# Fitting a nanobody to a snake DUF4939 protein

A lone tryptophan sits in a loop of this binding site, among helices that carry both oily and acidic side chains. The site belongs to a DUF4939 domain-containing protein from the snake group Colubroidea, and the binder is a nanobody.

Target sequence: MDQLRADNAQLSQQVALLTAQVAQMQAACPHHKCPVAVPDKFDGSLAQFPAFFGQCHLYMSLWPVDFPTDQDKVGFLISLLSGSAARWATPLLTQPNQVLDNYGEFCCQFRAMFEDPV

Starting nanobody: QVQLVESGGGLVQAGGSLRLSCAASGLTRFTRKMAWFRRAPGKEREFVAAIGWSEGTTYYADSVKGRFTISRDHAKNTVSLQMNSLRPEDTAVYYCAAQRLFNPYPGSTEEAFDYWGQGTRVTVSA

Predicted complex (target, then binder):
């Protein structure tokens, strides 16, 4: 158990609404004793973008100690891309890129490409 | 190519100490974590400790907290595990492992690690 989870005792009220969802996810993954499955890969489908994006943020919110930097968060999302989404992301990997160090900017560009306009 | 070579294993009496070292070659700017795992006879390989390669955050299994210390040296491309207050149940083959930035698995599972060393044996006698 890491330090951030121990320090979250005073923050436990803020995550109470997710407690039932975490327990349900833990029950749905009995073989691994891991509480949350890694999200399915995203191929660029606009219809599936909200589910993919939400699952990624849920995953990262449950394991904050594994995502200490923006690069860790961006790397996680890129690792889950396939098809046209992976092709879109490829230029980000080939040069030193400030977007890899800026999760907010990465998400802004990612939504602009794959999120349906309202 | 990433290659990991462990050293420093051996026989030690309970209460003693050992320092394991992992020499890494071929690490890239996309190296996320380095870790130690161990496999005791008849058991599955289990997580021991990890360290964020660039930012230095450390992670420990409950069974080794307070006794083991993981560290890294960027100049030598090494990861070390200082093991103090050793017990007979620490007897295992110890493996060094490395995770790529783009591996989505959680940091304490074997699936999170893309590269593995051959292991070094630690035996703790009563």
């Amino acid at each position: 158990m890491d330090q951030l989870r121990a320090d979250n005792a005073q923050l436990s009220q803020q995550v109470a609404l997710l407690t039932a969802q975490v327990a349900q996810m833990q029950a749905a993954c009995p073989h691994h004793k891991c509480p949350v499955a890694v999200p399915d890969k995203f191929d660029g489908s606009l219809a599936q973008f909200p589910a993919f994006f939400g699952q990624c943020h849920l995953y990262m919110s449950l394991w904050p100690v594994d995502f200490p930097t923006d690069q860790d968060k961006v790397g996680f999302l890129i690792s889950l891309l396939s098809g046209s989404a992976a092709r879109w992301a490829t230029p980000l990997l080939t040069q030193p890129n400030q977007v890899l160090d800026n999760y907010g900017e990465f998400c802004c560009q990612f939504r602009a490409m794959f999120e349906d306009p309202v | 190519q990433v290659q990991l070579v462990e050293s420093g294993g051996g026989l030690v009496q309970a209460g003693g100490s050992l320092r394991l070292s992992c020499a890494a070659s071929g690490l890239t700017r996309f190296t996320r974590k380095m870790a130690w795992f161990r496999r005791a006879p008849g058991k599955e390989r289990e997580f021991v400790a990890a360290i964020g390669w660039s930012e230095g955050t450390t992670y420990y299994a409950d069974s080794v907290k307070g006794r083991f210390t993981i560290s890294r040296d960027h100049a030598k491309n090494t990861v070390s595990l200082q093991m103090n207050s050793l017990r007979p149940e620490d007897t295992a083959v110890y493996y060094c492992a490395a995770q790529r930035l783009f591996n989505p698995y959680p940091g304490s599972t074997e699936e999170a690690f893309d590269y593995w060393g051959q292991g070094t044996r630690v035996t703790v006698s009563a």

Every structure and every shift in binding here is computed, not measured. Each variant is compared with the baseline, the best design so far. Numbering is sequential along each chain rather than by an antibody scheme, and CDR1, CDR2 and CDR3 are the nanobody's binding loops.

1. What happens to binding when Pro106 to Val is introduced in CDR3? Result: Predicted binding increases. Proline rests against the target's Tyr59, while valine keeps that contact and also reaches Asp66 and Phe67. Its branched, nonpolar side chain probably fills this largely aromatic patch better. Val106 joins the baseline.

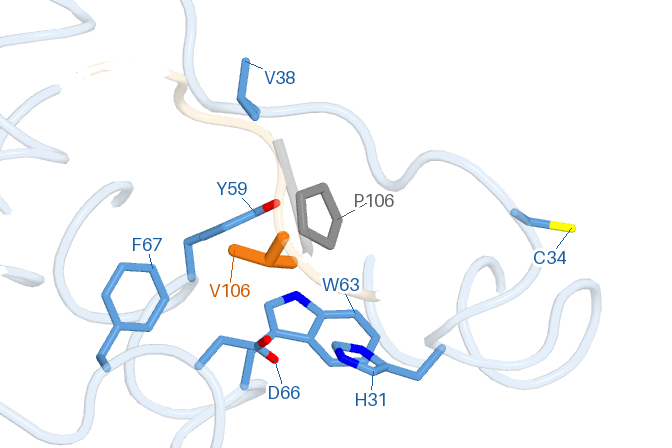
Pro106 to Val beside target Tyr59, Trp63, Asp66 and Phe67, with the old side chain gray, the new one orange and target residues blue. Throughout, dashed lines are the polar contacts of just the one model drawn; the text follows the consensus of the predictions, so the two can differ.

2. Does Gly52 to His, in CDR2, do anything to binding at all? Result: Yes, it is predicted to strengthen it. Glycine has no lasting contact, but histidine lies against the target's Pro68 and Asp72 and hydrogen bonds to the latter. A ring that can both pack and donate a hydrogen bond seems well suited here. The binder's Pro104 also gains contact with target Val38. His52 is carried forward.

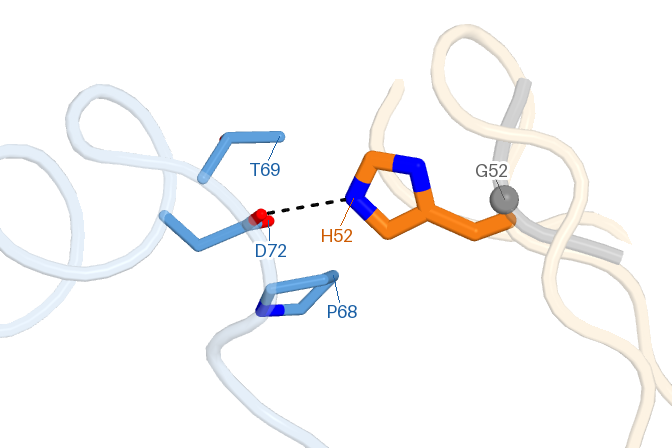
Gly52 to His, with target Pro68, Thr69 and Asp72.

3. Do Phe102 to Trp and Ser108 to Ala, both in CDR3, compromise binding? Result: Yes, modelled binding is weaker. Tryptophan keeps the target's Gly75, Ile78 and Leu93 but loses Ser79. Alanine still touches target His32, without serine's hydrogen bonds to the backbone there and at Lys33. The binder's Tyr59 also leaves His32. Either mutation could be responsible, and neither is kept.

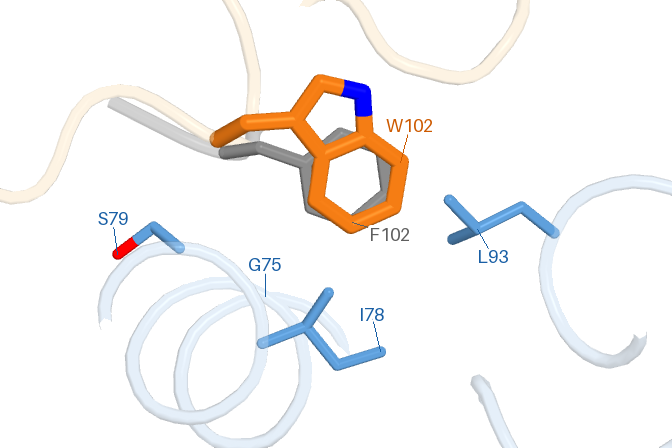
Phe102 to Trp, with target Gly75, Ile78, Ser79 and Leu93.

4. How does binding respond to Arg29 to Met in CDR1 plus Leu101 to Thr in CDR3? Result: Predicted binding decreases sharply. Methionine gives up arginine's hydrogen bond to the target's Gln95 backbone and only grazes Gln71. Threonine, shorter and more polar than leucine, holds target Gln71 but loses Gly75. The binder's Tyr59 and Phe102 also part from target His32 and Ser79, respectively. The baseline stands.

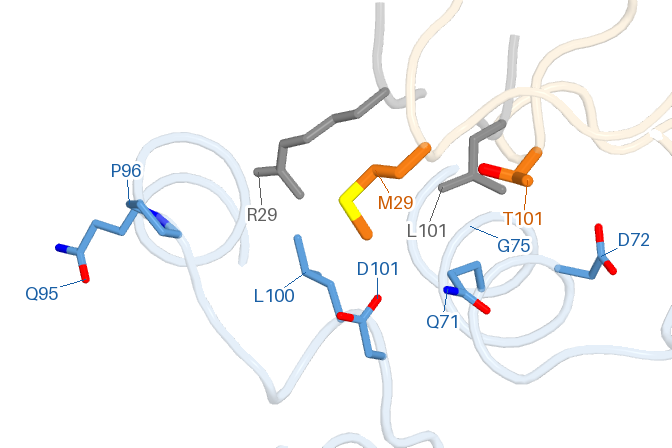
Arg29 to Met and Leu101 to Thr, with target Gln71, Gly75 and Gln95.

5. Do Glu55 to Asp in CDR2 and Val106 to Leu make any difference? Result: Yes, they greatly weaken computed binding. Glutamate lies along the target's Pro68 and Thr69, which the shorter aspartate hardly reaches. Leucine meets the same target residues as valine, though the binder's Pro104 loses target Val38. Lost reach at 55 or crowding at 106 could explain the drop. Both are set aside.

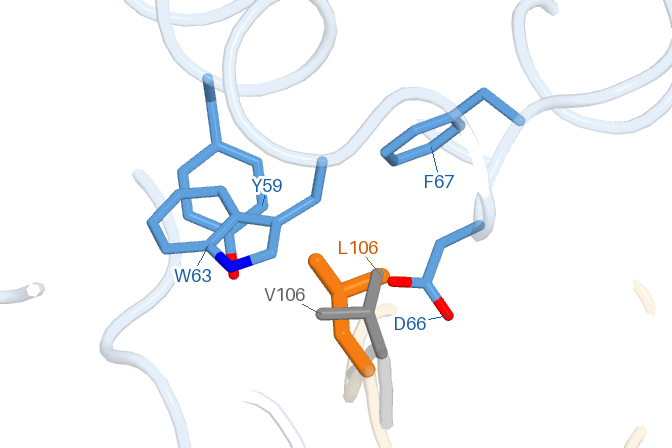
Val106 to Leu, with target Tyr59, Trp63, Asp66 and Phe67.

6. Is binding compromised by Arg32 to Lys in CDR1 together with Glu55 to His? Result: No, it is predicted to strengthen. Lysine preserves arginine's salt bridge with target Asp72 and its hydrogen bond to the Asp66 backbone. Histidine, like glutamate, sits against target Pro68 and Thr69. These unchanged contacts don't explain the gain, although shedding a negative charge near an acidic surface may help. Both mutations enter the baseline.

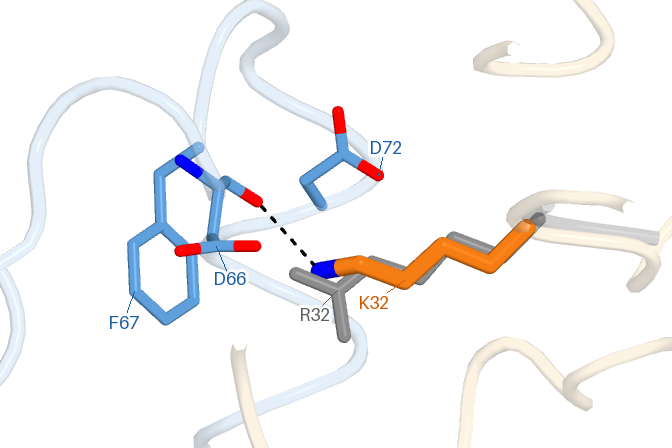
Arg32 to Lys, with target Asp66, Phe67 and Asp72.

7. What happens to binding with Phe102 to His? Result: Modelled binding falls steeply. Phenylalanine spans the target's Gly75, Ile78, Ser79 and Leu93, whereas histidine retains only Leu93. The smaller, polar ring probably covers this mostly nonpolar surface poorly. Binder Leu101 picks up target Asp72, but the salt bridge from binder Asp62 to target Lys33 goes, as do the hydrogen bonds from binder Ser108 to target His32. Phe102 stays.

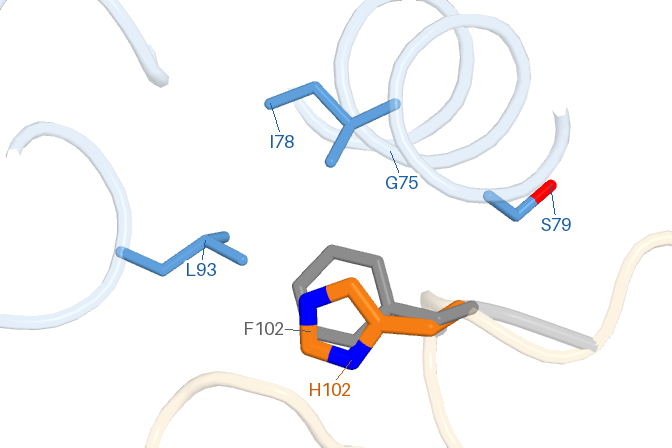
Phe102 to His, with target Gly75, Ile78, Ser79 and Leu93.

8. Does pairing Lys33 to Ser in CDR1 with Val106 to Lys affect binding? Result: Yes, it is expected to weaken it severely. In the baseline, the binder's Lys33 forms a salt bridge with target Asp66, and Val106 nestles among target Val36, Tyr59, Trp63, Asp66 and Phe67. The variant cannot be placed reliably, so its contacts are unknown. Removing a salt bridge and burying a charge are both plausible costs. Neither mutation is kept.

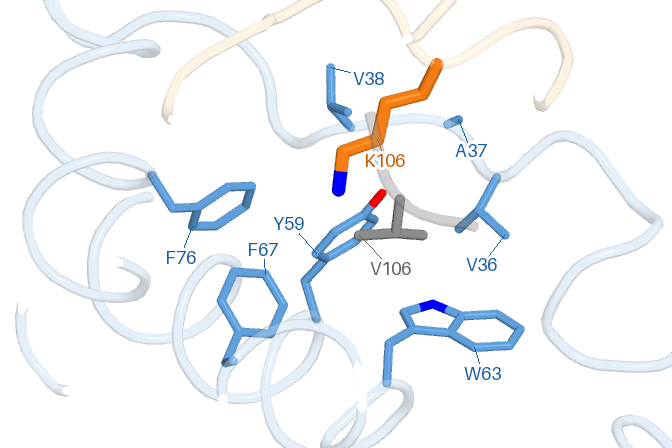
Val106 to Lys, laid onto the baseline's pose, with target Val36, Tyr59, Trp63 and Phe67.

9. Does Gln99 to Asn, in CDR3, compromise binding? Result: Yes, predicted binding suffers badly. Neither side chain touches the target consistently, so direct contacts offer no explanation. The binder's Leu101 trades target Gly75 for Asp72, and its Ser108 loses a backbone hydrogen bond with target His32, suggesting that glutamine may support the loop's shape. Gln99 remains.

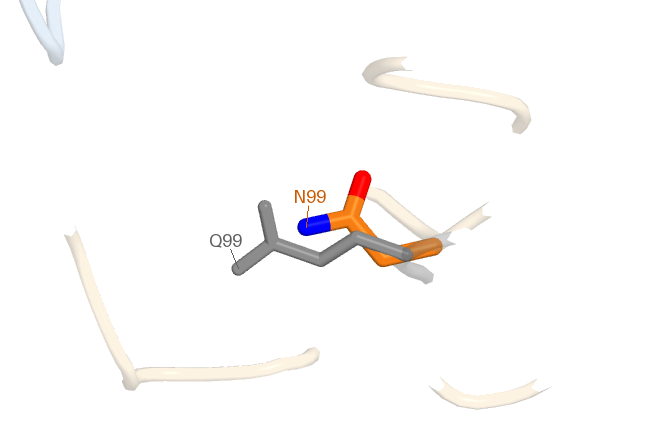
Gln99 to Asn, with no target residue near enough to draw.

10. What does introducing Thr109 to His in CDR3 do to binding? Result: Computed binding stays about level. Threonine just brushes the target's His32, while histidine settles against its Lys33, Cys34 and Pro35. Meanwhile the binder loses the Asp62 salt bridge and a Ser108 hydrogen bond, which may cancel the added packing. The baseline keeps Thr109.

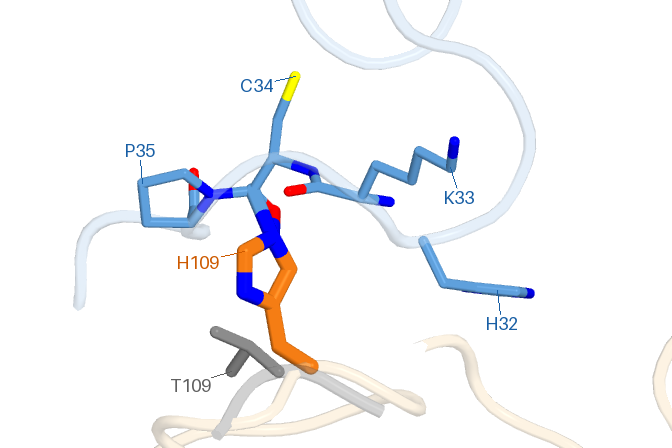
Thr109 to His, with target His32, Lys33, Cys34 and Pro35.

11. Does Phe102 to Tyr change binding at all? Result: Yes, it is predicted to weaken it greatly. Tyrosine holds the target's Gly75, Ile78 and Leu93 but loses Ser79, as tryptophan and histidine do. The binder's Ser108 also drops a hydrogen bond to target His32. The added hydroxyl may lack room or a polar partner here. Phenylalanine is retained.

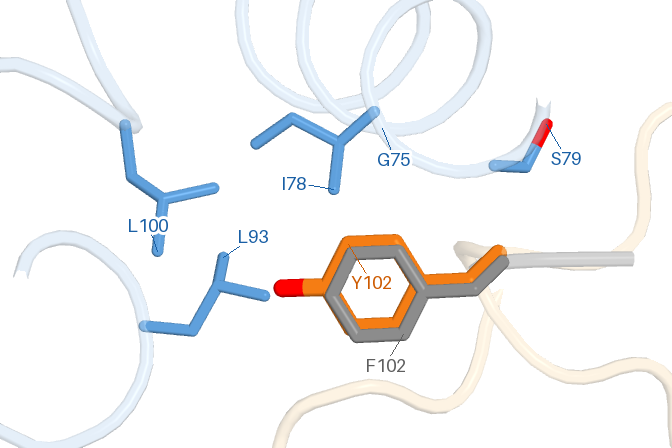
Phe102 to Tyr, with target Gly75, Ile78, Ser79, Leu93 and Leu100.

12. Do Arg29 to Lys and, in CDR2, Tyr59 to His compromise binding? Result: No, modelled binding is essentially intact. Arginine's hydrogen bond to the target backbone, at Leu93 in this baseline, disappears, along with tyrosine's packing and hydrogen bond at target Val65. Lysine merely skims the target's Gln71, and histidine its His31 and His32. The lost contacts may be peripheral. The baseline is unchanged.

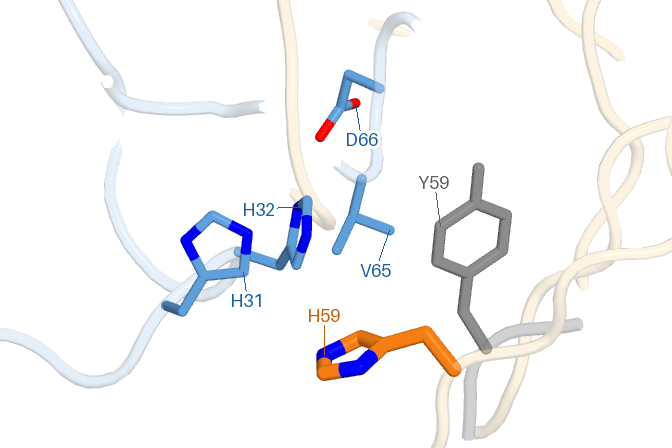
Binder Tyr59 to His, with target His31, His32, Val65 and Asp66.

13. What becomes of binding with Phe30 to Tyr in CDR1? Result: Predicted binding roughly stays put. Both rings lean on the target's Leu100, and tyrosine adds a hydrogen bond to the Leu93 backbone. That bond may only repay the cost of taking the hydroxyl out of water. Phe30 stays.

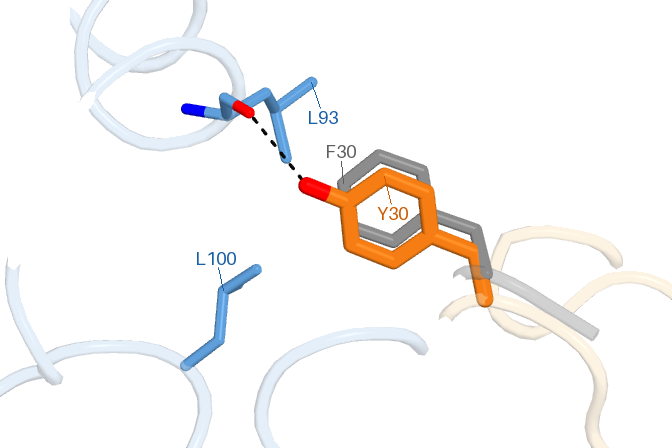
Phe30 to Tyr, with target Leu93 and Leu100.

14. Do His52 to Arg and His55 to Asp have any effect on binding? Result: Yes, computed binding is far weaker. Arginine keeps the target's Pro68 but abandons Asp72, hydrogen bonding to the Val65 backbone instead. Aspartate loses hold of target Pro68 and Thr69. The binder also forfeits hydrogen bonds from Tyr59 and Ser108, plus the Asp62 salt bridge. The two mutations' effects cannot be separated, and both histidines remain.

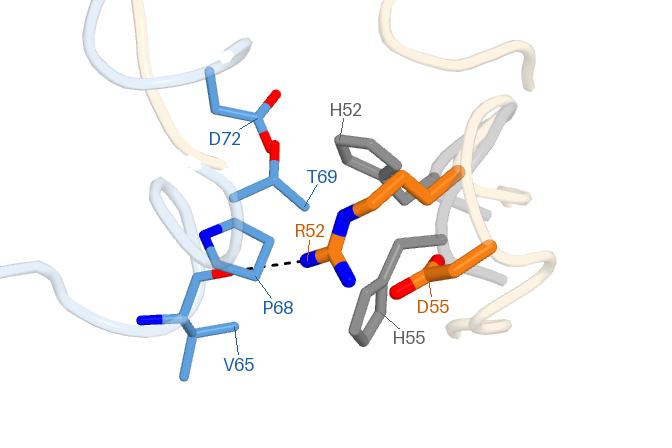
His52 to Arg and His55 to Asp, with target Val65, Pro68, Thr69 and Asp72.

15. Is binding compromised by His55 to Asp combined with Ser108 to Phe? Result: Yes, the predicted loss is large. Aspartate leaves the target's Thr69 and scarcely meets Pro68. Phenylalanine rests on target His32 without serine's hydrogen bonds, and the binder's Asp62 salt bridge breaks. Every variant with Asp55 fares much worse, but each carries another mutation, so its role is only suspected. Neither change is kept.

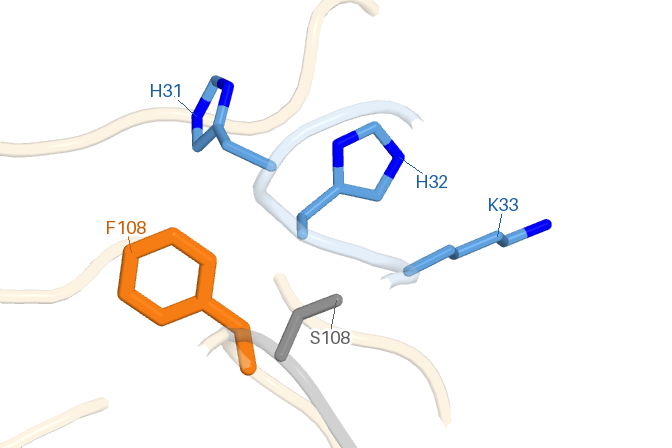
Ser108 to Phe, with target His31, His32 and Lys33.

The best design overall is variant 6, which combines Arg32 to Lys, Gly52 to His, Glu55 to His and Pro106 to Val. It is predicted to bind far better than the starting nanobody, with moderate confidence in the modelled interface.

Final nanobody: QVQLVESGGGLVQAGGSLRLSCAASGLTRFTKKMAWFRRAPGKEREFVAAIHWSHGTTYYADSVKGRFTISRDHAKNTVSLQMNSLRPEDTAVYYCAAQRLFNPYVGSTEEAFDYWGQGTRVTVSA

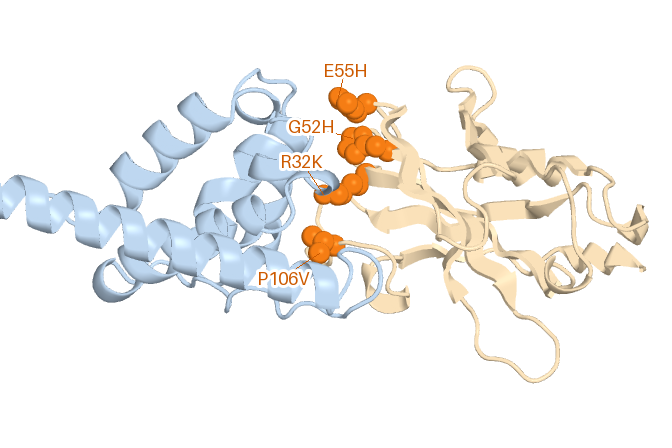
The final complex, with the target pale blue, the binder pale orange and side chains that differ from the start as orange spheres.

So what does this target want from a binder? The predictions favor closely fitted nonpolar side chains in CDR3: valine at 106 for the patch around target Tyr59, Trp63 and Phe67, and phenylalanine at 102 for the surface around target Ile78 and Ser79. The binder's Leu101 and Pro104 extend that packing, and Gln99 appears to matter indirectly.

Around this core, they favor histidine at 52 to hydrogen bond with target Asp72. The best design also sets lysines at 32 and 33 against target Asp72 and Asp66, histidine at 55 against target Pro68 and Thr69, and serine at 108 along the target's His32 backbone, though no variant tests these alone. Binder positions 29, 30, 59 and 109 tolerate some change.

The predictions argue against polar rings at 102 and a shorter side chain at 99. Less certainly, since the evidence comes from paired mutations, they disfavor tryptophan at 102, bulk or charge at 106, aspartate at 55 and giving up serine at 108.